# Mutating a minibinder against RACK1

The target is the small ribosomal subunit protein RACK1.

Target sequence: MTEQMTVRGTLKGHSGWVTQIATTPQYPDMILSASRDKSIIMWKLTRDETNYGIPQRSLKGHSHFVSDVVISSDGQFALSGAWDGTLRLWDLTTGVTTRRFVGHTKDVLSVAFSADNRQIVSGSRDKTIKLWNTLGVCKYTIQVSVESGQLQAEDQPHRPHWIPEHSDSLS

Starting binder: MKKKKRKYTLDFKDISKGDDPRYSMTIRNDDGKPISPRALLIIGVAIAVYLKENGKAPKRMTLEIEEEEEQ

Structure prediction before any mutation:
Amino acid sequence: MTEQMTVRGTLKGHSGWVTQIATTPQYPDMILSASRDKSIIMWKLTRDETNYGIPQRSLKGHSHFVSDVVISSDGQFALSGAWDGTLRLWDLTTGVTTRRFVGHTKDVLSVAFSADNRQIVSGSRDKTIKLWNTLGVCKYTIQVSVESGQLQAEDQPHRPHWIPEHSDSLS
Amino acid sequence: MKKKKRKYTLDFKDISKGDDPRYSMTIRNDDGKPISPRALLIIGVAIAVYLKENGKAPKRMTLEIEEEEEQ
């Protein structure tokens, strides 16, 4: 989008840096925010000037900075990654962790669902990508090396949710 | 905000041990700049799709990823 953005309100509730925000079209008034305070907050947007958003739930369980959060394409689950080396799958209806993903040996920096929500992908400071099923089983580990540069060591800049234009191209 | 397509060449070698399926992946980009965690994640999703469809990684994969440029 090339539209000019304006601030419409602020959401206050985290005691550390917000690292990621996730939204979903299934619940347009719901926002998830991940933070270095080790928590994820689920917000309900009211869009009114006095209370732009109300914290509905706090998703607690990670023991270190939460680096990333995403919402499944059906809007029912969230997936998070943290510096405790784990991912967590959250049931958004109940707010509880349904699976822990253990296997990375350093901070988890980024997470994603596959398009069908049946595969989970994680990237870690341990220089691997791990591919998981939704039951928490690591199916593949990909050791990453970069011939002409190096992996960035930190979280991505905080950005609104967007979809990559191209994710799979075979030539 | 600028968006730019970046090309990545990915070379895979099967380095599995026992029941631990594992690949070594070497990434080359044409511009020599660092690879972001977001780009790596997009690459990982592409690999996951390929593995589901084919049962093994390709020897080489090329991808173009649209990314934002920072000043």
């Amino acid at each position: 989008m090339t539209e000019q953005m304006t601030v419409r309100g602020t959401l206050k509730g985290h005691s550390g840096w917000v690292t990621q925000i996730a939204t979903t079209p299934q619940y347009p008034d719901m926002i998830l925010s991940a933070s270095r305070d080790k928590s994820i907050i689920m917000w309900k947007l009211t869009r009114d000037e006095t209370n732009y958003g109300i914290p509905q739930r706090s998703l607690k369980g990670h023991s270190h900075f939460v680096s990333d959060v995403v919402i499944s394409s059906d809007g029912q689950f969230a997936l998070s990654g943290a510096w405790d080396g784990t991912l967590r799958l959250w049931d958004l209806t109940t707010g509880v962790t349904t699976r822990r993903f253990v296997g990375h040996t350093k901070d988890v920096l980024s997470v994603a669902f596959s398009a069908d929500n049946r595969q989970i992908v994680s990237g870690s400071r341990d220089k691997t990508i791990k591919l998981w099923n939704t039951l928490g089983v690591c199916k593949y580990t990909i050791q990453v090396s970069v011939e002409s540069g190096q992996l960035q060591a930190e979280d991505q800049p905080h950005r609104p949710h967007w979809i990559p234009e191209h994710s799979d191209s075979l030539s | 905000m600028k968006k730019k397509k970046r090309k990545y060449t990915l070379d895979f070698k099967d380095i599995s041990k026992g029941d631990d399926p594992r690949y070594s992946m070497t990434i080359r980009n044409d511009d020599g700049k660092p690879i972001s965690p977001r780009a790596l994640l997009i690459i990982g999703v592409a690999i996951a799709v390929y593995l589901k469809e084919n049962g093994k990684a390709p020897k080489r994969m090329t991808l173009e990823i649209e990314e934002e440029e920072e000043q």

Every structure and binding effect here is a computed prediction, presumably a reasonable guess, and none has been measured.

## Trial 1: T26N

T26N brings a predicted loss. Binder Thr26, on the second strand, hydrogen-bonds to target Ser145 and rests against target Glu147. Asparagine keeps the hydrogen bond but gives up the Glu147 contact, and the pose shifts. Threonine's branched side chain generally suits strands better, which may also matter. The starting design remains the parent.

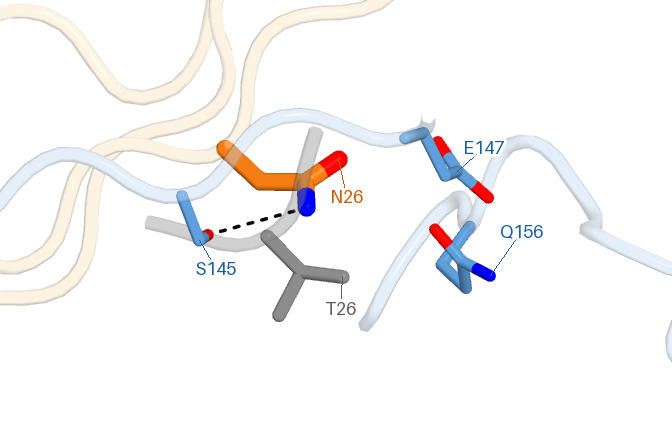
T26N, with the old side chain in gray, the new one in orange, and target Ser145, Glu147 and Gln156 in blue. Only one of the repeated predictions is pictured each time, with dashes for its possible hydrogen bonds; the text goes by what most predictions agree on, which may be fewer bonds.

## Trial 2: L51M

L51M is a predicted loss, so leucine stays. Leu51, on the binder's first helix, lies against target Tyr140, and methionine reaches target Ile142 as well. As the pose shifts, the backbone of binder Gly55 gains a hydrogen bond to Tyr140, while binder Leu40 parts from target Val144. These contacts do not clearly explain the loss, though a flexible methionine may cost more to hold in place.

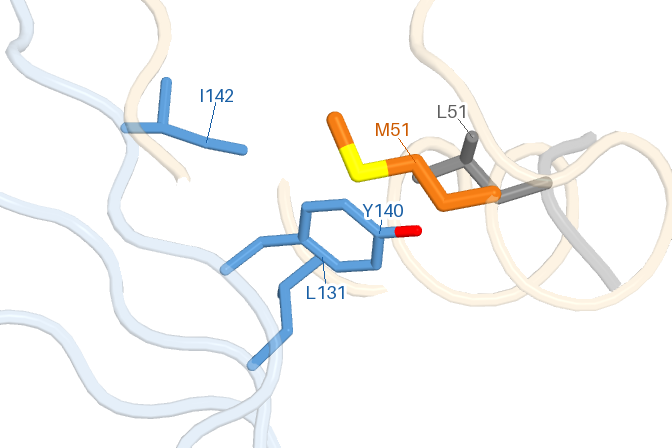
L51M beside target Leu131, Tyr140 and Ile142.

## Trial 3: I35M

The prediction for I35M is a loss, and the parent stands. From a binder loop, Ile35 touches target Val146 while its backbone hydrogen-bonds to the backbones of target Gln150 and Gln152. Methionine holds none of these contacts steadily. The stiffer, branched isoleucine probably helps set the loop where its backbone can pair with the target.

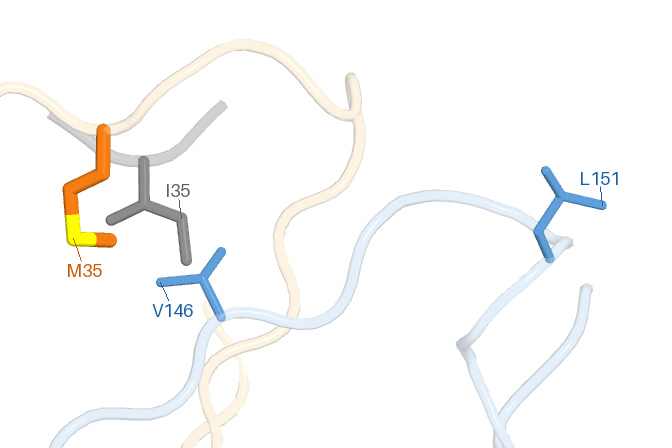
I35M with target Val146 and Leu151.

## Trial 4: M1Q

M1Q makes essentially no predicted difference and is not carried forward. The pose shifts, but neither methionine nor glutamine has a lasting target contact at the binder's N-terminus, which fits the neutral result.

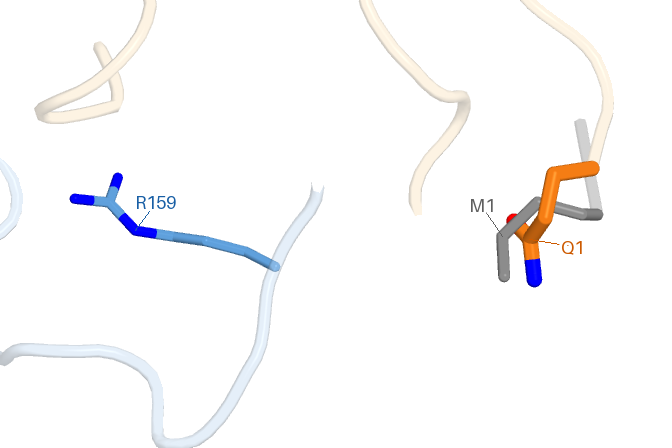
M1Q and target Arg159.

## Trial 5: G44A

With G44A comes a predicted loss, and glycine is retained. Gly44, in the binder's first helix, only grazes target Val121, Ile129 and Leu131. Alanine's methyl group meets Ile129, but the pose shifts: binder Leu40 loses target Val144, and binder Leu41 loses target Ser110 and Val111. Binder Gly55 gains a backbone hydrogen bond to target Tyr140. The helix may sit so close to the target here that even a methyl displaces it.

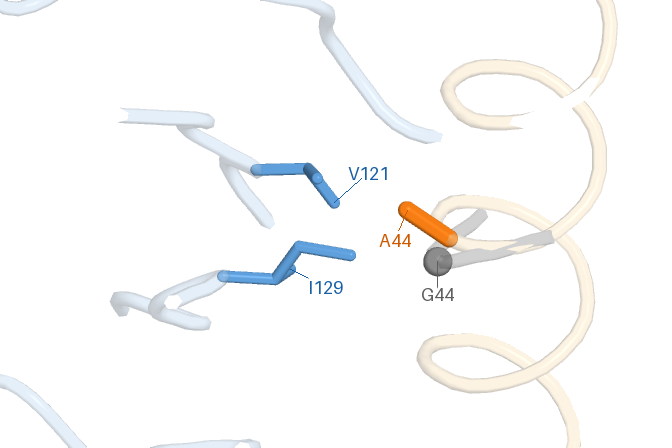
G44A facing target Val121 and Ile129.

## Trial 6: I27T and R38Y

Together, I27T and R38Y give a predicted loss, and both are dropped. Ile27, on the binder's second strand, contacts target Val144 and pairs through its backbone with target Ser145 and Glu147. The mutant binds in a different pose, where Thr27 has no stable contact. On the binder's helix, Tyr38 meets target Gln119 and Leu131, whereas Arg38 had no steady partner. Losing a hydrophobic strand anchor is a plausible cause, but the tyrosine could also favor the new pose.

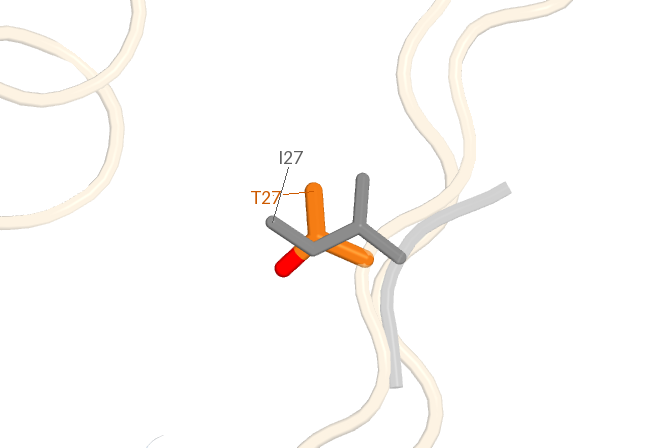
I27T, with the old binder laid onto the new pose and no target residue close enough to draw.

## Trial 7: P21Q

P21Q produces a predicted loss and is set aside. In this binder loop, proline and glutamine both lean on target Tyr140 and make a backbone hydrogen bond with target Thr141. The pose shifts and binder Leu40 loses target Val144, but the unchanged local contacts leave the result unexplained.

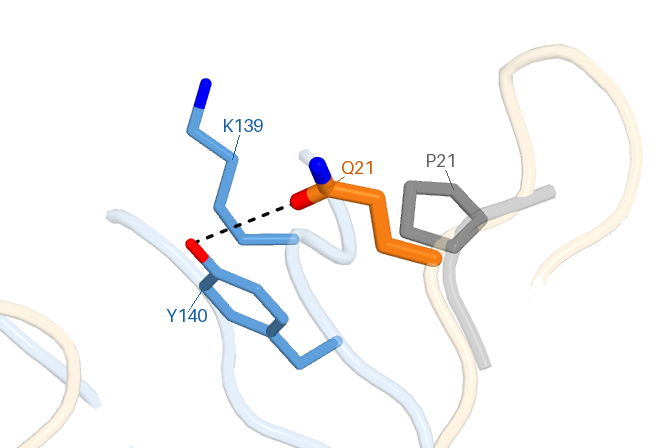
P21Q near target Lys139 and Tyr140.

## Trial 8: P21K and I65L

P21K with I65L yields a predicted gain, and the double mutant becomes the parent. Binder Lys21 keeps proline's contact with target Tyr140 and its backbone bond to target Thr141. Position 65, on the binder's third strand, has no steady target contact before or after.

The contacts do not explain the gain, and neither mutation can be credited alone. Binder Leu40 again loses target Val144 as the pose shifts, so that contact by itself is a poor explanation for the earlier losses.

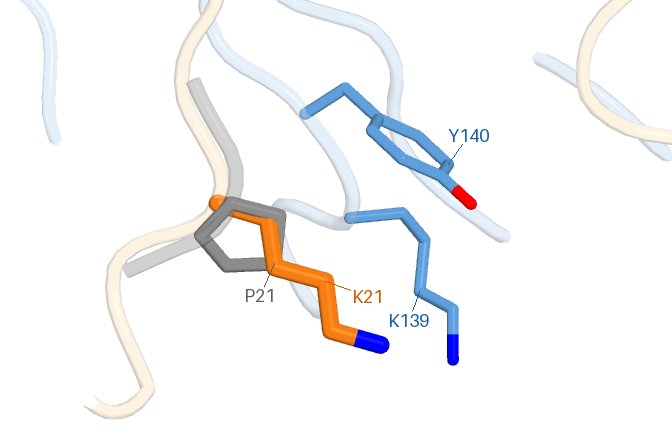
P21K near target Lys139 and Tyr140.

## Trial 9: M25I

M25I leads to a predicted loss against the new parent, so methionine stays. Either residue, on the binder's second strand, touches target Ile142 and Val144 and pairs with the backbones of target Gln143 and Ser145. With isoleucine, however, a further hydrogen bond from this residue's backbone to Ser145 disappears, as does the one from binder Thr26 to Ser145. Branching close to the backbone may disturb the geometry these bonds need.

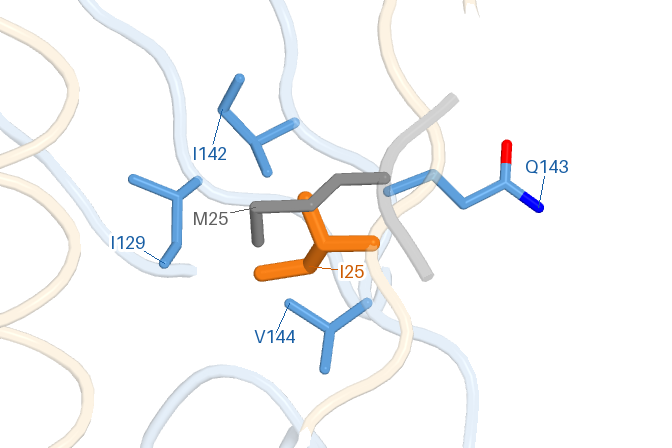
M25I among target Ile129, Ile142, Gln143 and Val144.

## Trial 10: V49A

V49A is a predicted gain and joins the parent. At this position on the binder's first helix, valine and alanine both merely brush target Gln119, so the contacts offer little explanation. Alanine favors helices more than valine does, and may help this one settle into the shifted pose.

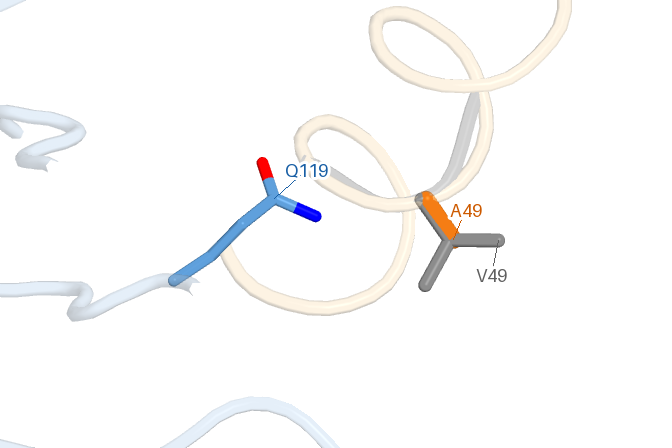
V49A beside target Gln119, with the old binder laid onto the new pose.

## Trial 11: D30L and A48K

Combining D30L and A48K causes a large predicted loss, and neither is kept. Asp30, in a binder loop, only skims target Ala153, and leucine there finds no steady partner. On the binder's helix, Ala48 sits against target Leu131 and makes a backbone hydrogen bond to target Gln119.

The mutant adopts a different pose, with Lys48 forming a salt bridge to target Asp68, hydrogen-bonding to target Gln20 and touching target Ser110. A long, charged side chain probably cannot fit alanine's snug hydrophobic site, although D30L may contribute. A new salt bridge need not mean a better design.

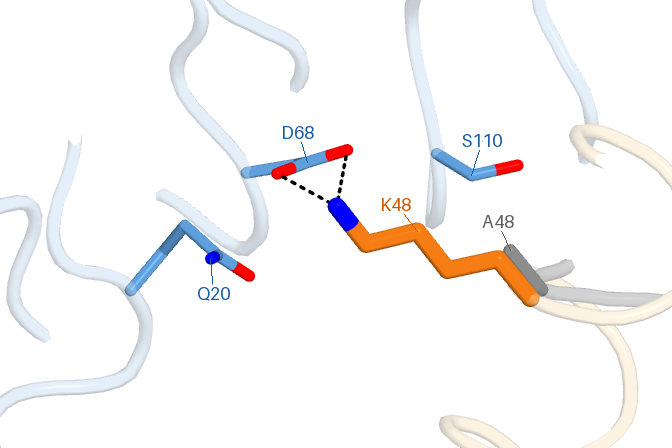
A48K with target Gln20, Asp68 and Ser110, the old binder laid onto the new pose.

## Trial 12: K5N

Predicted binding is about the same with K5N, and the parent is unchanged. Although the pose shifts, neither lysine nor asparagine steadily engages the target from this spot on the binder's first strand.

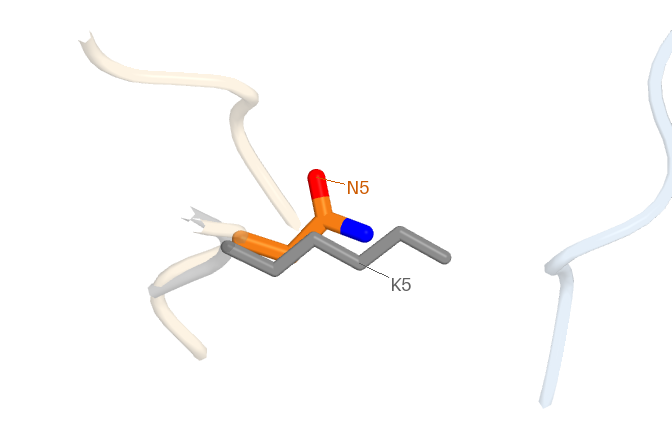
K5N, with the old binder laid onto the new pose and no target residue near enough to show.

## Trial 13: L41A

L41A delivers a predicted gain and is carried forward. Leu41, on the binder's first helix, spans target Ser110, Val111, Ala112 and Val121, while alanine reaches only Ser110. In the shifted pose, though, binder Pro37 settles against target Leu109 and gains a backbone hydrogen bond to Ser110. The smaller side chain seems to let the start of the helix sit closer. That apparently outweighs both the lost leucine contacts and a broken salt bridge between binder Arg28 and target Glu147.

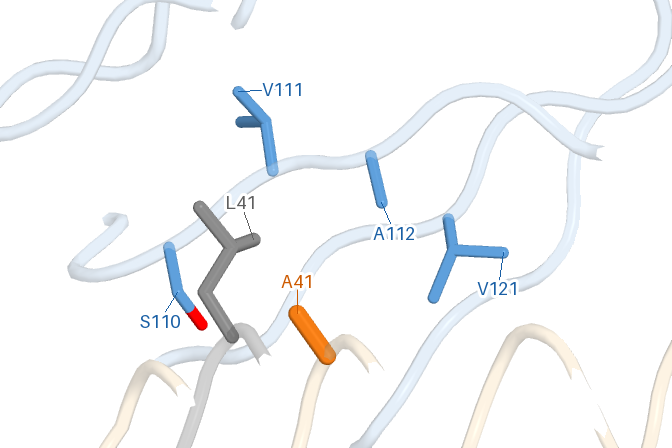
L41A against target Ser110, Val111, Ala112 and Val121.

## Trial 14: A48V and L51Y

The pair A48V and L51Y comes out as a predicted loss and is discarded. On the binder's helix, Val48 keeps the contact with target Leu131 and presses against target Gln119, but lacks alanine's backbone hydrogen bond to Gln119. Binder Tyr51 meets target Tyr140, as leucine did. Elsewhere, binder Ile15 loses target Gln143. Extra bulk may crowd this helix face, though the two mutations' effects cannot be separated.

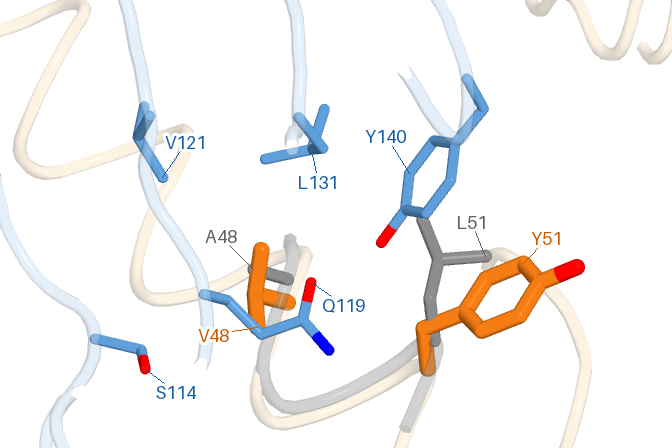
A48V and L51Y with target Ser114, Gln119, Val121, Leu131 and Tyr140.

## Trial 15: A49E

A49E leaves predicted binding roughly level, so the parent keeps alanine. Where binder Ala49 only brushes target Gln119, glutamate hydrogen-bonds to the backbone of target Ala115. The salt bridge from binder Arg28 to target Glu147 also returns. The cost of pulling charged groups out of water may cancel what these bonds add.

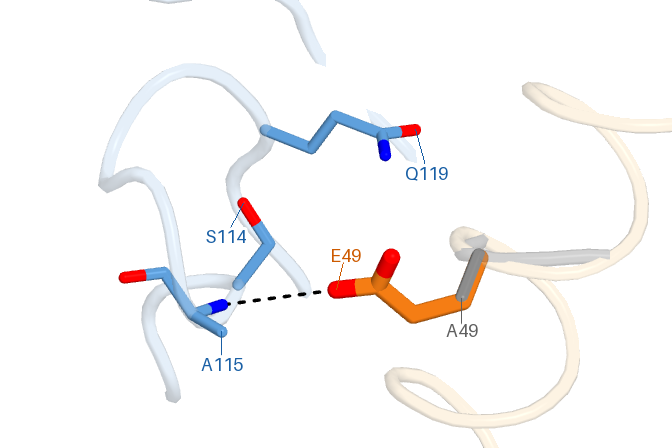
A49E near target Ser114, Ala115 and Gln119.

## The final design: P21K, L41A, V49A and I65L

The best design is the one from trial 13, whose four mutations add up to a large predicted gain over the start. Its interface is modelled with confidence.

Final binder: MKKKKRKYTLDFKDISKGDDKRYSMTIRNDDGKPISPRALAIIGVAIAAYLKENGKAPKRMTLELEEEEEQ

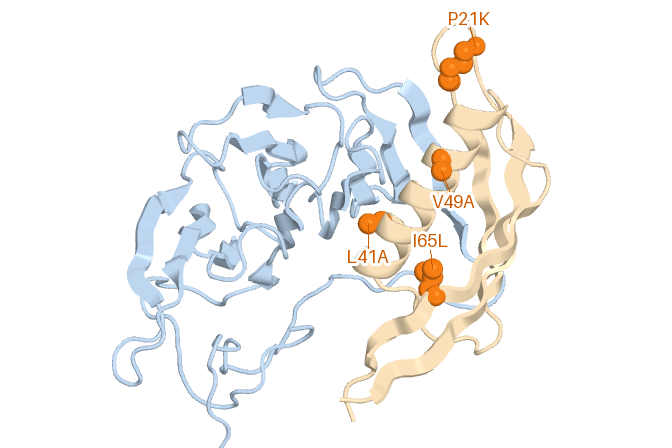
The whole final complex, with the target in pale blue, the binder in pale orange, and the side chains of P21K, L41A, V49A and I65L as orange spheres.

## What RACK1 wants from a binder

The predictions favor a binder that pairs backbone to backbone with the target from Thr141 to Glu147, using binder positions 21, 23, 25 and 27. Binder Tyr23 covers target Tyr140, hydrophobic Met25 and Ile27 between them cover target Ile142 and Val144, and Thr26 hydrogen-bonds to target Ser145. In the following loop, the branched Ile35 supports further pairing with target Gln150 and Gln152. Even modest swaps at binder positions 25, 26 and 35 are predicted losses. At position 21, glutamine is disfavored, and lysine is supported only in combination with I65L.

On the binder's helix, the predictions favor small residues where it approaches the target's strands: Ala41, Gly44 and probably Ala48, with Pro37 seated against target Leu109. Position 49 does better with helix-friendly alanine than with valine, and tolerates glutamate. Around these, binder Leu40, Val45, Ile47 and Leu51 supply hydrophobic contact, and Lys52 forms a salt bridge with target Asp116.

The changes to avoid appear to be added bulk on the close-fitting helix face, charge at position 48 and a polar residue at position 27, though the last two were tried only alongside other mutations. Above all, the predictions favor side chains that preserve the backbone pairing and let the helix sit close, even when those side chains touch less of the target.